Substitutions in a minibinder against a polysaccharide lyase family 8 protein

The target is the polysaccharide lyase family 8 C-terminal domain-containing protein from Arthrobacter alpinus.

Target sequence: MPHCSGKSCWHWKAPQILRNDAIGQGVEFGNKGAAALFWQAGTVGSISADRAACVMFNGNPGQGTLAVSEPTQGAESVSVTLAGTKYRRITSGSGATLTLDAQGNTVVTIRTAGLLGSTVEIGLHR

Starting binder: MSESDLEKLIRKILDLNRSVFRNGPSPESRRIAEEIRREIEEAEADEEVAEALKVLLYGMFERA

Predicted complex (target, then binder):
Amino acid sequence: MPHCSGKSCWHWKAPQILRNDAIGQGVEFGNKGAAALFWQAGTVGSISADRAACVMFNGNPGQGTLAVSEPTQGAESVSVTLAGTKYRRITSGSGATLTLDAQGNTVVTIRTAGLLGSTVEIGLHR
Amino acid sequence: MSESDLEKLIRKILDLNRSVFRNGPSPESRRIAEEIRREIEEAEADEEVAEALKVLLYGMFERA
């Protein structure tokens, strides 16, 4: 058990293993972010992908960072849904568009054609 | 373990697993996985953080 007499030593809530099965693996690191590996389309915690993808999301309600790669290198695009988020603007990154699902959650669609599996970094703002 | 150290480890893990997804496991990817496992242990992360990182680390190497 980590223990500190001062508050400055605790920056983390306990991590949670969100999924570890044939759809994918995912871990949430407190209330700040998550990482997910998708073997196929599916949901890992509050992150959904429409195909195989490697995803890292960090952020708070006002500002977030999404990192996405498409590991087959064959897809034209990847769409990632961030349930419980209300980002409305992409502030950095190229080849990405933002839409909303029926519940108003952020959906980011990343053009992955020609990227050879490289990671796209996307900034998000409320 | 710092927040910056954790993010760096996660990025290494995702990069490795992206490669394993596409190419399958290999002696080289397993060697890299072992190197990352040692980094997790040397970072002195608490047990829960280390376990979570290892779930990600071996994700594409193992089938659920």

All structures and outcomes here are computed predictions, untested by experiment.

Problem: I'm tempted to drop E3D/R11L from the panel. Would that mean missing a better predicted binder?

Solution: No, it is predicted to bind about the same, so the starting binder remains the parent sequence, our best so far. On the binder's first helix, D3 keeps the salt bridge to target K32 but leaves target W12. L11 still touches target M56 but cannot pair with target E121, suggesting that this salt bridge is dispensable.

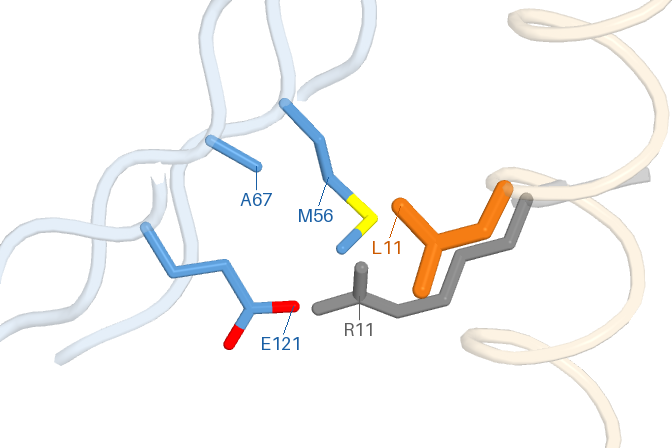
R11L beside target M56, A67 and E121, with the old side chain gray, the new one orange and target residues blue. Dashes in these pictures mark polar contacts in a single prediction; the description keeps to bonds found in a majority of the models.

Problem: Does L6V/N17R impair binding to the target?

Solution: Yes, predicted binding is impaired, and the parent sequence stays. The smaller binder V6 keeps target F29 but loses W12. Binder R17 reaches beyond target L37 to W39 and C54, and hydrogen bonds to target Q25 and the L37 backbone. Binder V55 meanwhile loses Q25, so the arginine's gains may cost its neighbours.

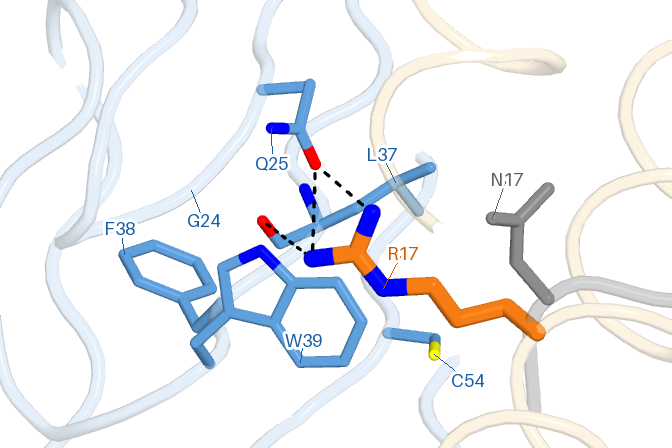
N17R among target Q25, L37, W39 and C54.

Problem: How would you characterise the binding outcome of E7Y/R18E/L56F?

Solution: Predicted binding is severely impaired, and the binder cannot be placed reliably. In the parent sequence, E7 touches target M56, R18 hydrogen bonds to target G117 and T119, and L56, on the third helix, covers the target's Q25 to V27 strand. Either charge reversal or added bulk could be responsible.

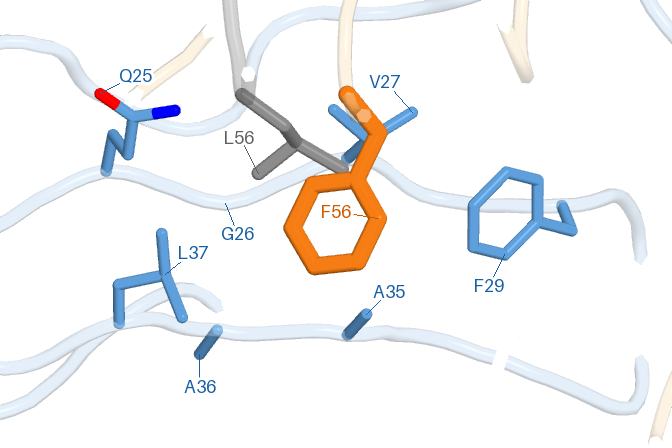
L56F near target Q25, G26, V27 and F29.

Problem: Answer with up, down, or flat: how does the E7T/D15Y variant affect binding?

Solution: Flat, by prediction, so neither substitution is kept. Binder T7 touches target M56 as the glutamate does. Binder D15 only grazes target T119 and Y15 finds no lasting partner, so the ring probably adds little.

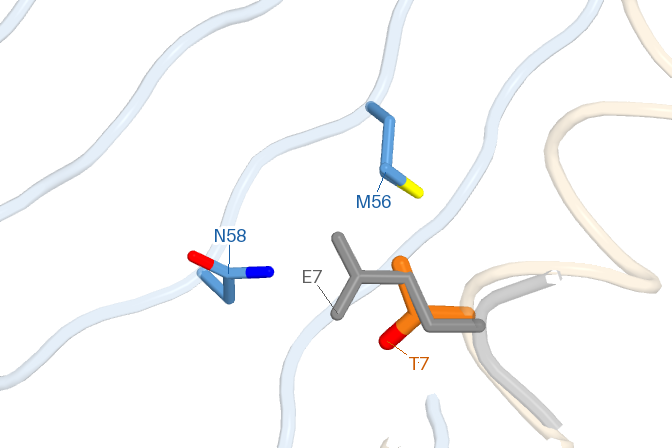
E7T beside target M56 and N58.

Problem: Would dropping R11K/L56V/A64I mean missing a better predicted binder?

Solution: No, drop it; predicted binding declines sharply, with no dependable bound arrangement. Binder A64 has no regular partner to lose, and K11 preserves the charge that pairs with target E121. The shorter binder V56 might cover the target's Q25 to V27 strand poorly, though its effect is not isolated.

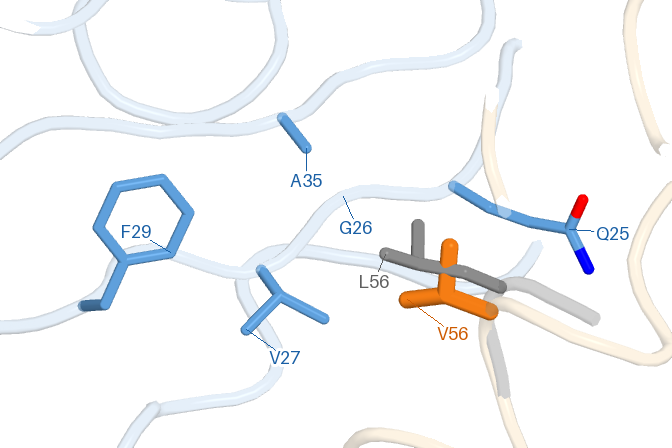
L56V near target Q25, G26 and V27.

Problem: Does S2M/R11M/V55N impair binding?

Solution: Yes, greatly in the prediction, which leaves the binder's position uncertain. In the parent sequence, S2 brushes target W12, R11 pairs with target E121, and V55 rests against target I17, N20 and Q25. Burying polar asparagine at that last site may be costly.

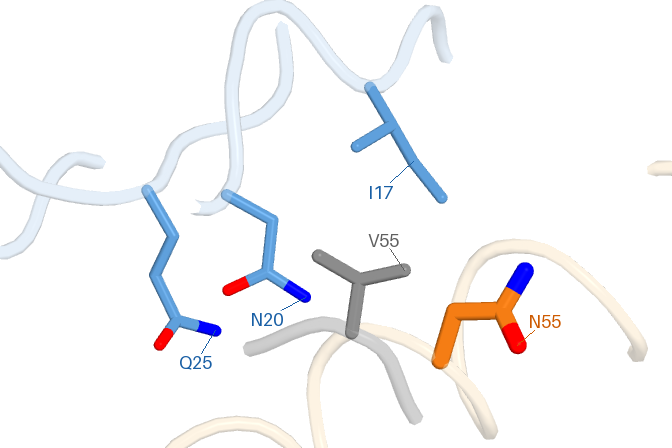
V55N with target I17, N20 and Q25.

Problem: How would you characterise the outcome of E7D/R18I/F21L?

Solution: Predicted binding is essentially unchanged, and the parent sequence stays. Binder D7 trades target M56 for a salt bridge with K32. Binder I18 gives up the arginine's hydrogen bonds but still touches target C54 and P71, while L21 retains target W39 and P71. Nonpolar contact and the new charge pair may offset the losses.

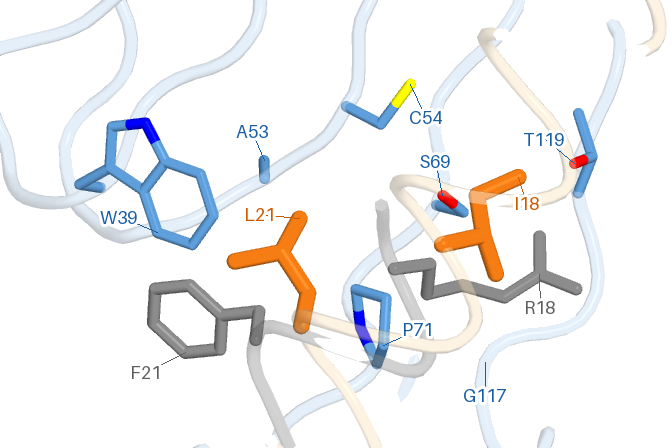
F21L and R18I among target W39, C54 and P71.

Problem: Up, down, or flat: how does E3D/V55F affect binding?

Solution: Up, by prediction, and this variant becomes the parent sequence. Binder D3 keeps its salt bridge to target K32. Binder F55 retains target I17, N20 and Q25 and also reaches V27. The ring plausibly covers these strands more fully than valine, although neither substitution is tested alone.

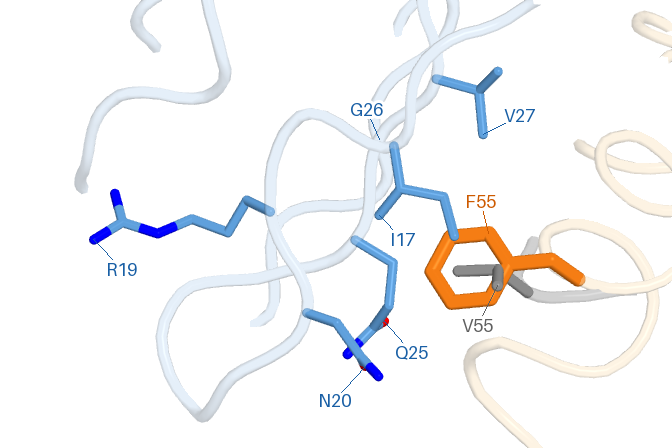
V55F against target I17, N20, Q25 and V27.

Problem: Suppose I drop L6E/E7V/L56F. Am I missing an improvement?

Solution: No, modelled binding falls steeply, and the binder shifts on the target. Its E6 leaves target F29 for W10 and W12, V7 loses a hydrogen bond to target N58, and F56 adds target Q25 and A35. A charge facing nonpolar F29, or crowding by the new ring, could drive the shift.

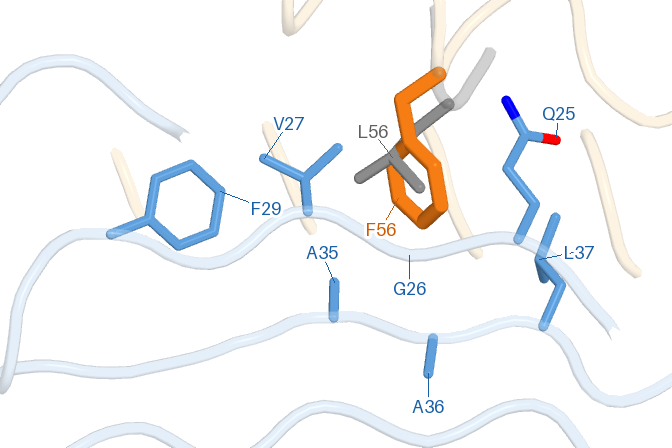
L56F with target Q25, V27, A35 and L37.

Problem: Does R11D/F55Q impair binding?

Solution: Yes, predicted binding is far weaker, and no trustworthy complex emerges. Binder D11 puts a negative charge where arginine pairs with target E121, and Q55 removes the ring covering target I17 and V27. Repulsion and lost nonpolar contact may both contribute.

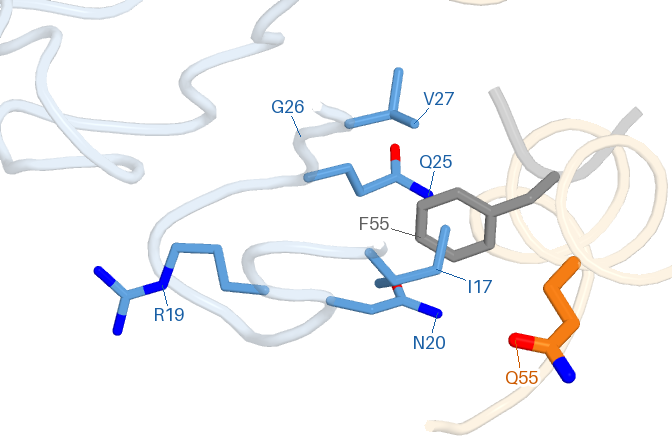
F55Q near target I17, N20, Q25 and V27.

Problem: What is the binding outcome of R22S/L56V?

Solution: Greatly impaired binding is predicted. Binder S22 exchanges a hydrogen bond to the target's T72 backbone for bonds to Q73 and the P71 backbone. Binder V56 keeps target V27 and L37 but loses G26. Leucine may fill the space over that glycine better, though losing the arginine could also matter.

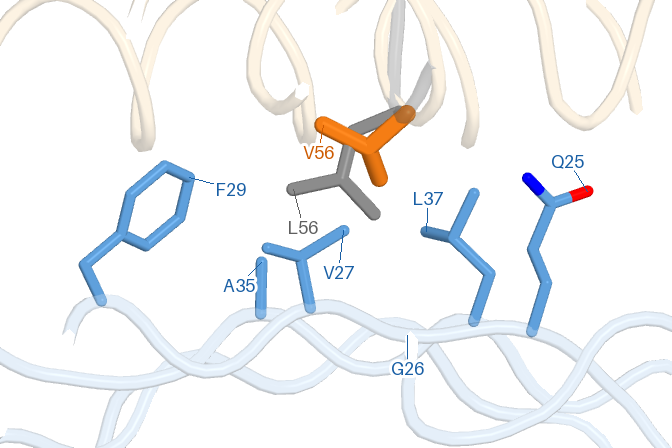
L56V beside target G26, V27 and L37.

Problem: Up, down, or flat: where does L14H/G59P take binding?

Solution: Far down, in the prediction. Binder L14 lies against target L37 and M56, whereas the more polar H14 meets target C54 and V55. Binder P59 touches target Q25, but proline lacks a backbone hydrogen bond donor and may strain the third helix.

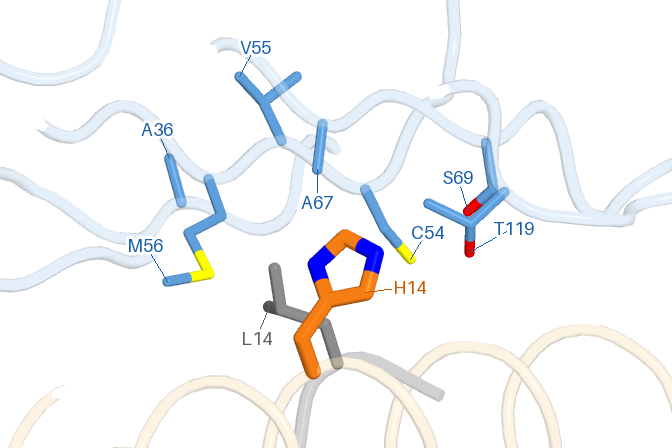
L14H among target C54, V55 and M56.

Problem: I'm tempted to drop N17M/V49M/A64S. Would I lose a better predicted binder?

Solution: No, drop it; expected binding declines greatly. Binder M17 adds target W39 and C54, M49 touches target P15 and F29, and S64 loses only glancing contacts. Binder M60 leaves target L37, but these contacts do not readily explain so large a fall.

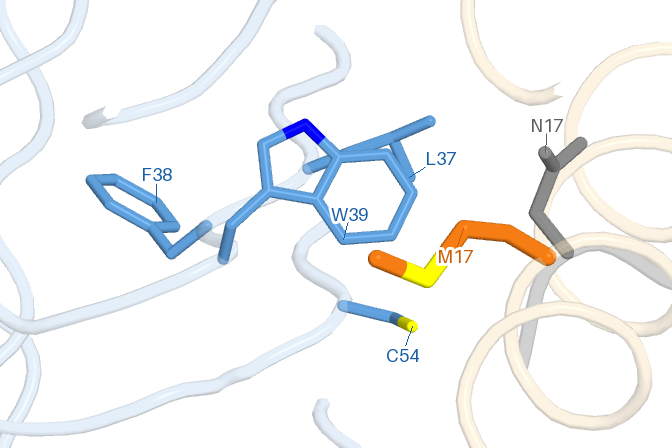
N17M beside target L37, W39 and C54.

Problem: Does L6M/F21D impair binding?

Solution: Yes, predicted binding suffers badly, and the binder has no clear placement. Its position 6, which faces target F29 in the parent sequence, stays nonpolar. Its F21, however, nestles among target W39, A52, P71 and T72, where a small charged aspartate would probably be poorly accommodated.

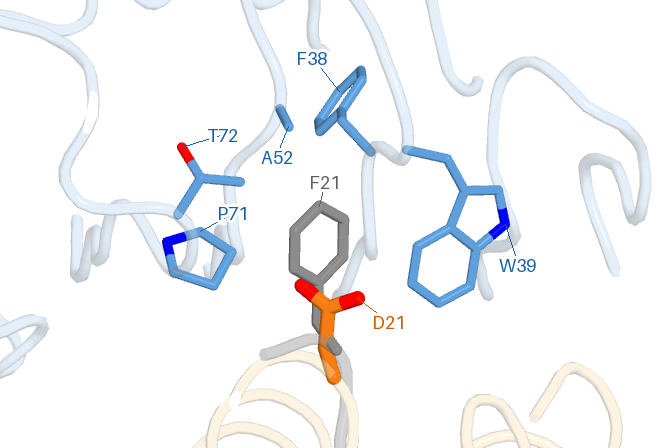
F21D with target W39, A52, P71 and T72.

Problem: How would you characterise the outcome of R18K/A52S/M60R?

Solution: Improved binding is predicted, and all three substitutions enter the parent sequence. Binder K18 keeps the hydrogen bond to the target's G117 backbone, adds bonds to S69 and T119, and touches C54. Binder S52 retains target P15, V27 and F29, while R60 keeps target W39 but loses L37. Lysine's amine may suit that cluster of oxygen atoms, but the gain belongs to the set.

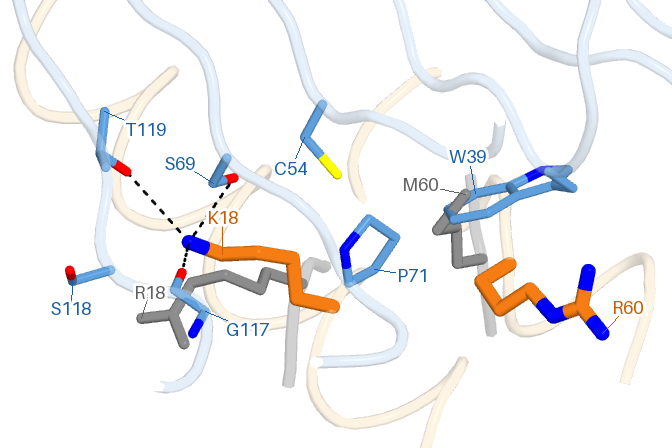
R18K and M60R with target W39, S69, G117 and T119.

Problem: Up, down, or flat: how does I10V/N17A affect binding?

Solution: Sharply down, as modelled. Binder V10 still touches target F29 and M56, A17 loses target W39, and binder K18 loses target C54 and its hydrogen bond to S69. Trimming both side chains may loosen the first helix's fit.

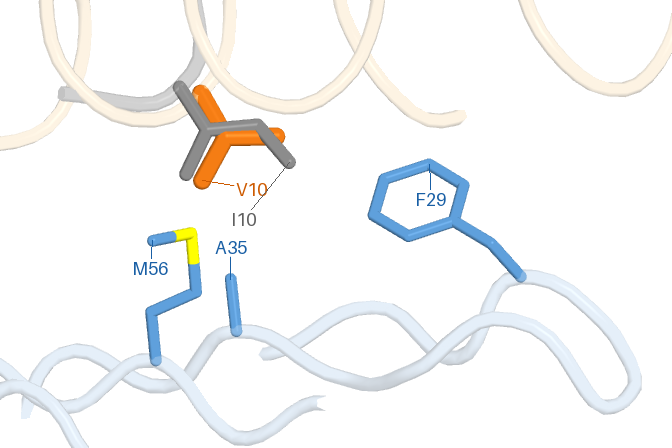
I10V near target F29, A35 and M56.

Problem: Would leaving out F21Y/V49T/E51F mean missing an improvement?

Solution: No, it is expected to bind about the same, so it is not kept. Binder Y21 retains target W39, P71 and T72, T49 keeps target F29 but loses P15, and F51 merely skims target I17. Tyrosine seems able to stand in for phenylalanine.

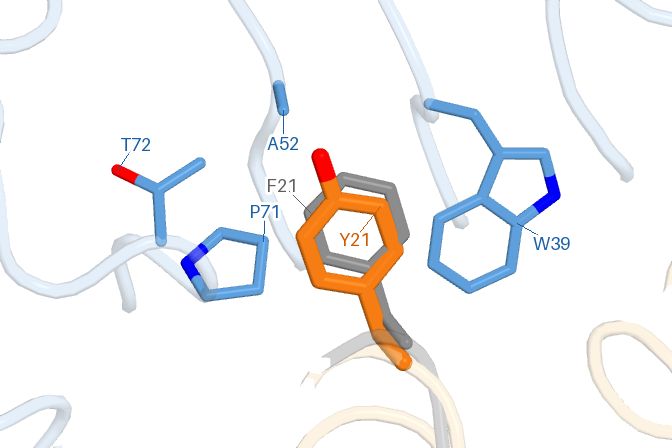
F21Y among target W39, A52, P71 and T72.

The best design overall carries E3D/R18K/A52S/V55F/M60R. It is predicted to bind far better than the starting binder, with a confidently modelled interface.

Final binder: MSDSDLEKLIRKILDLNKSVFRNGPSPESRRIAEEIRREIEEAEADEEVAESLKFLLYGRFERA

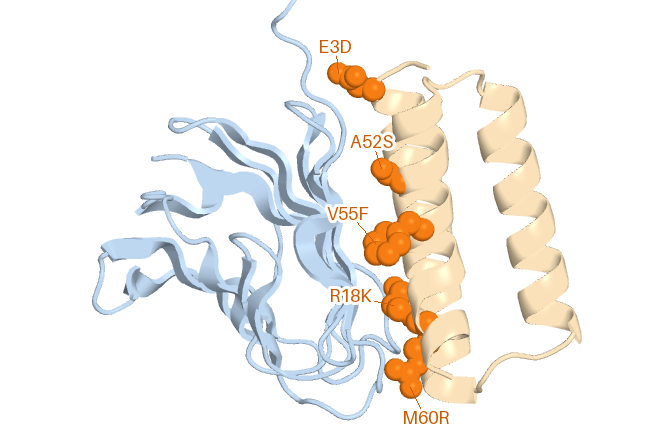
The final complex, with the target pale blue, the binder pale orange and side chains that differ from the start as orange spheres.

So what does this target want? The predictions favor two helices laying nonpolar side chains across its strands and adjoining loops. On the binder's first helix, L6, I10 and L14 cover target F29, M56 and L37, while position 21 takes phenylalanine, tyrosine or leucine against target W39 and P71. On the third, they favor F55 over target I17 and V27, and leucine at 56 over target G26. Around this core, they favor binder N17 beside target L37, and K18 bonding to target S69, G117 and T119. Binder positions 3 and 7 tolerate shorter polar side chains, and the salt bridge from 11 appears optional.

Because substitutions come in groups, the warnings are inferences. The predictions disfavor acidic residues at binder positions 6, 11, 18 and 21, polar amides at 55, valine or phenylalanine at 56, and arginine, methionine or alanine at 17, as well as histidine at 14 combined with proline at 59.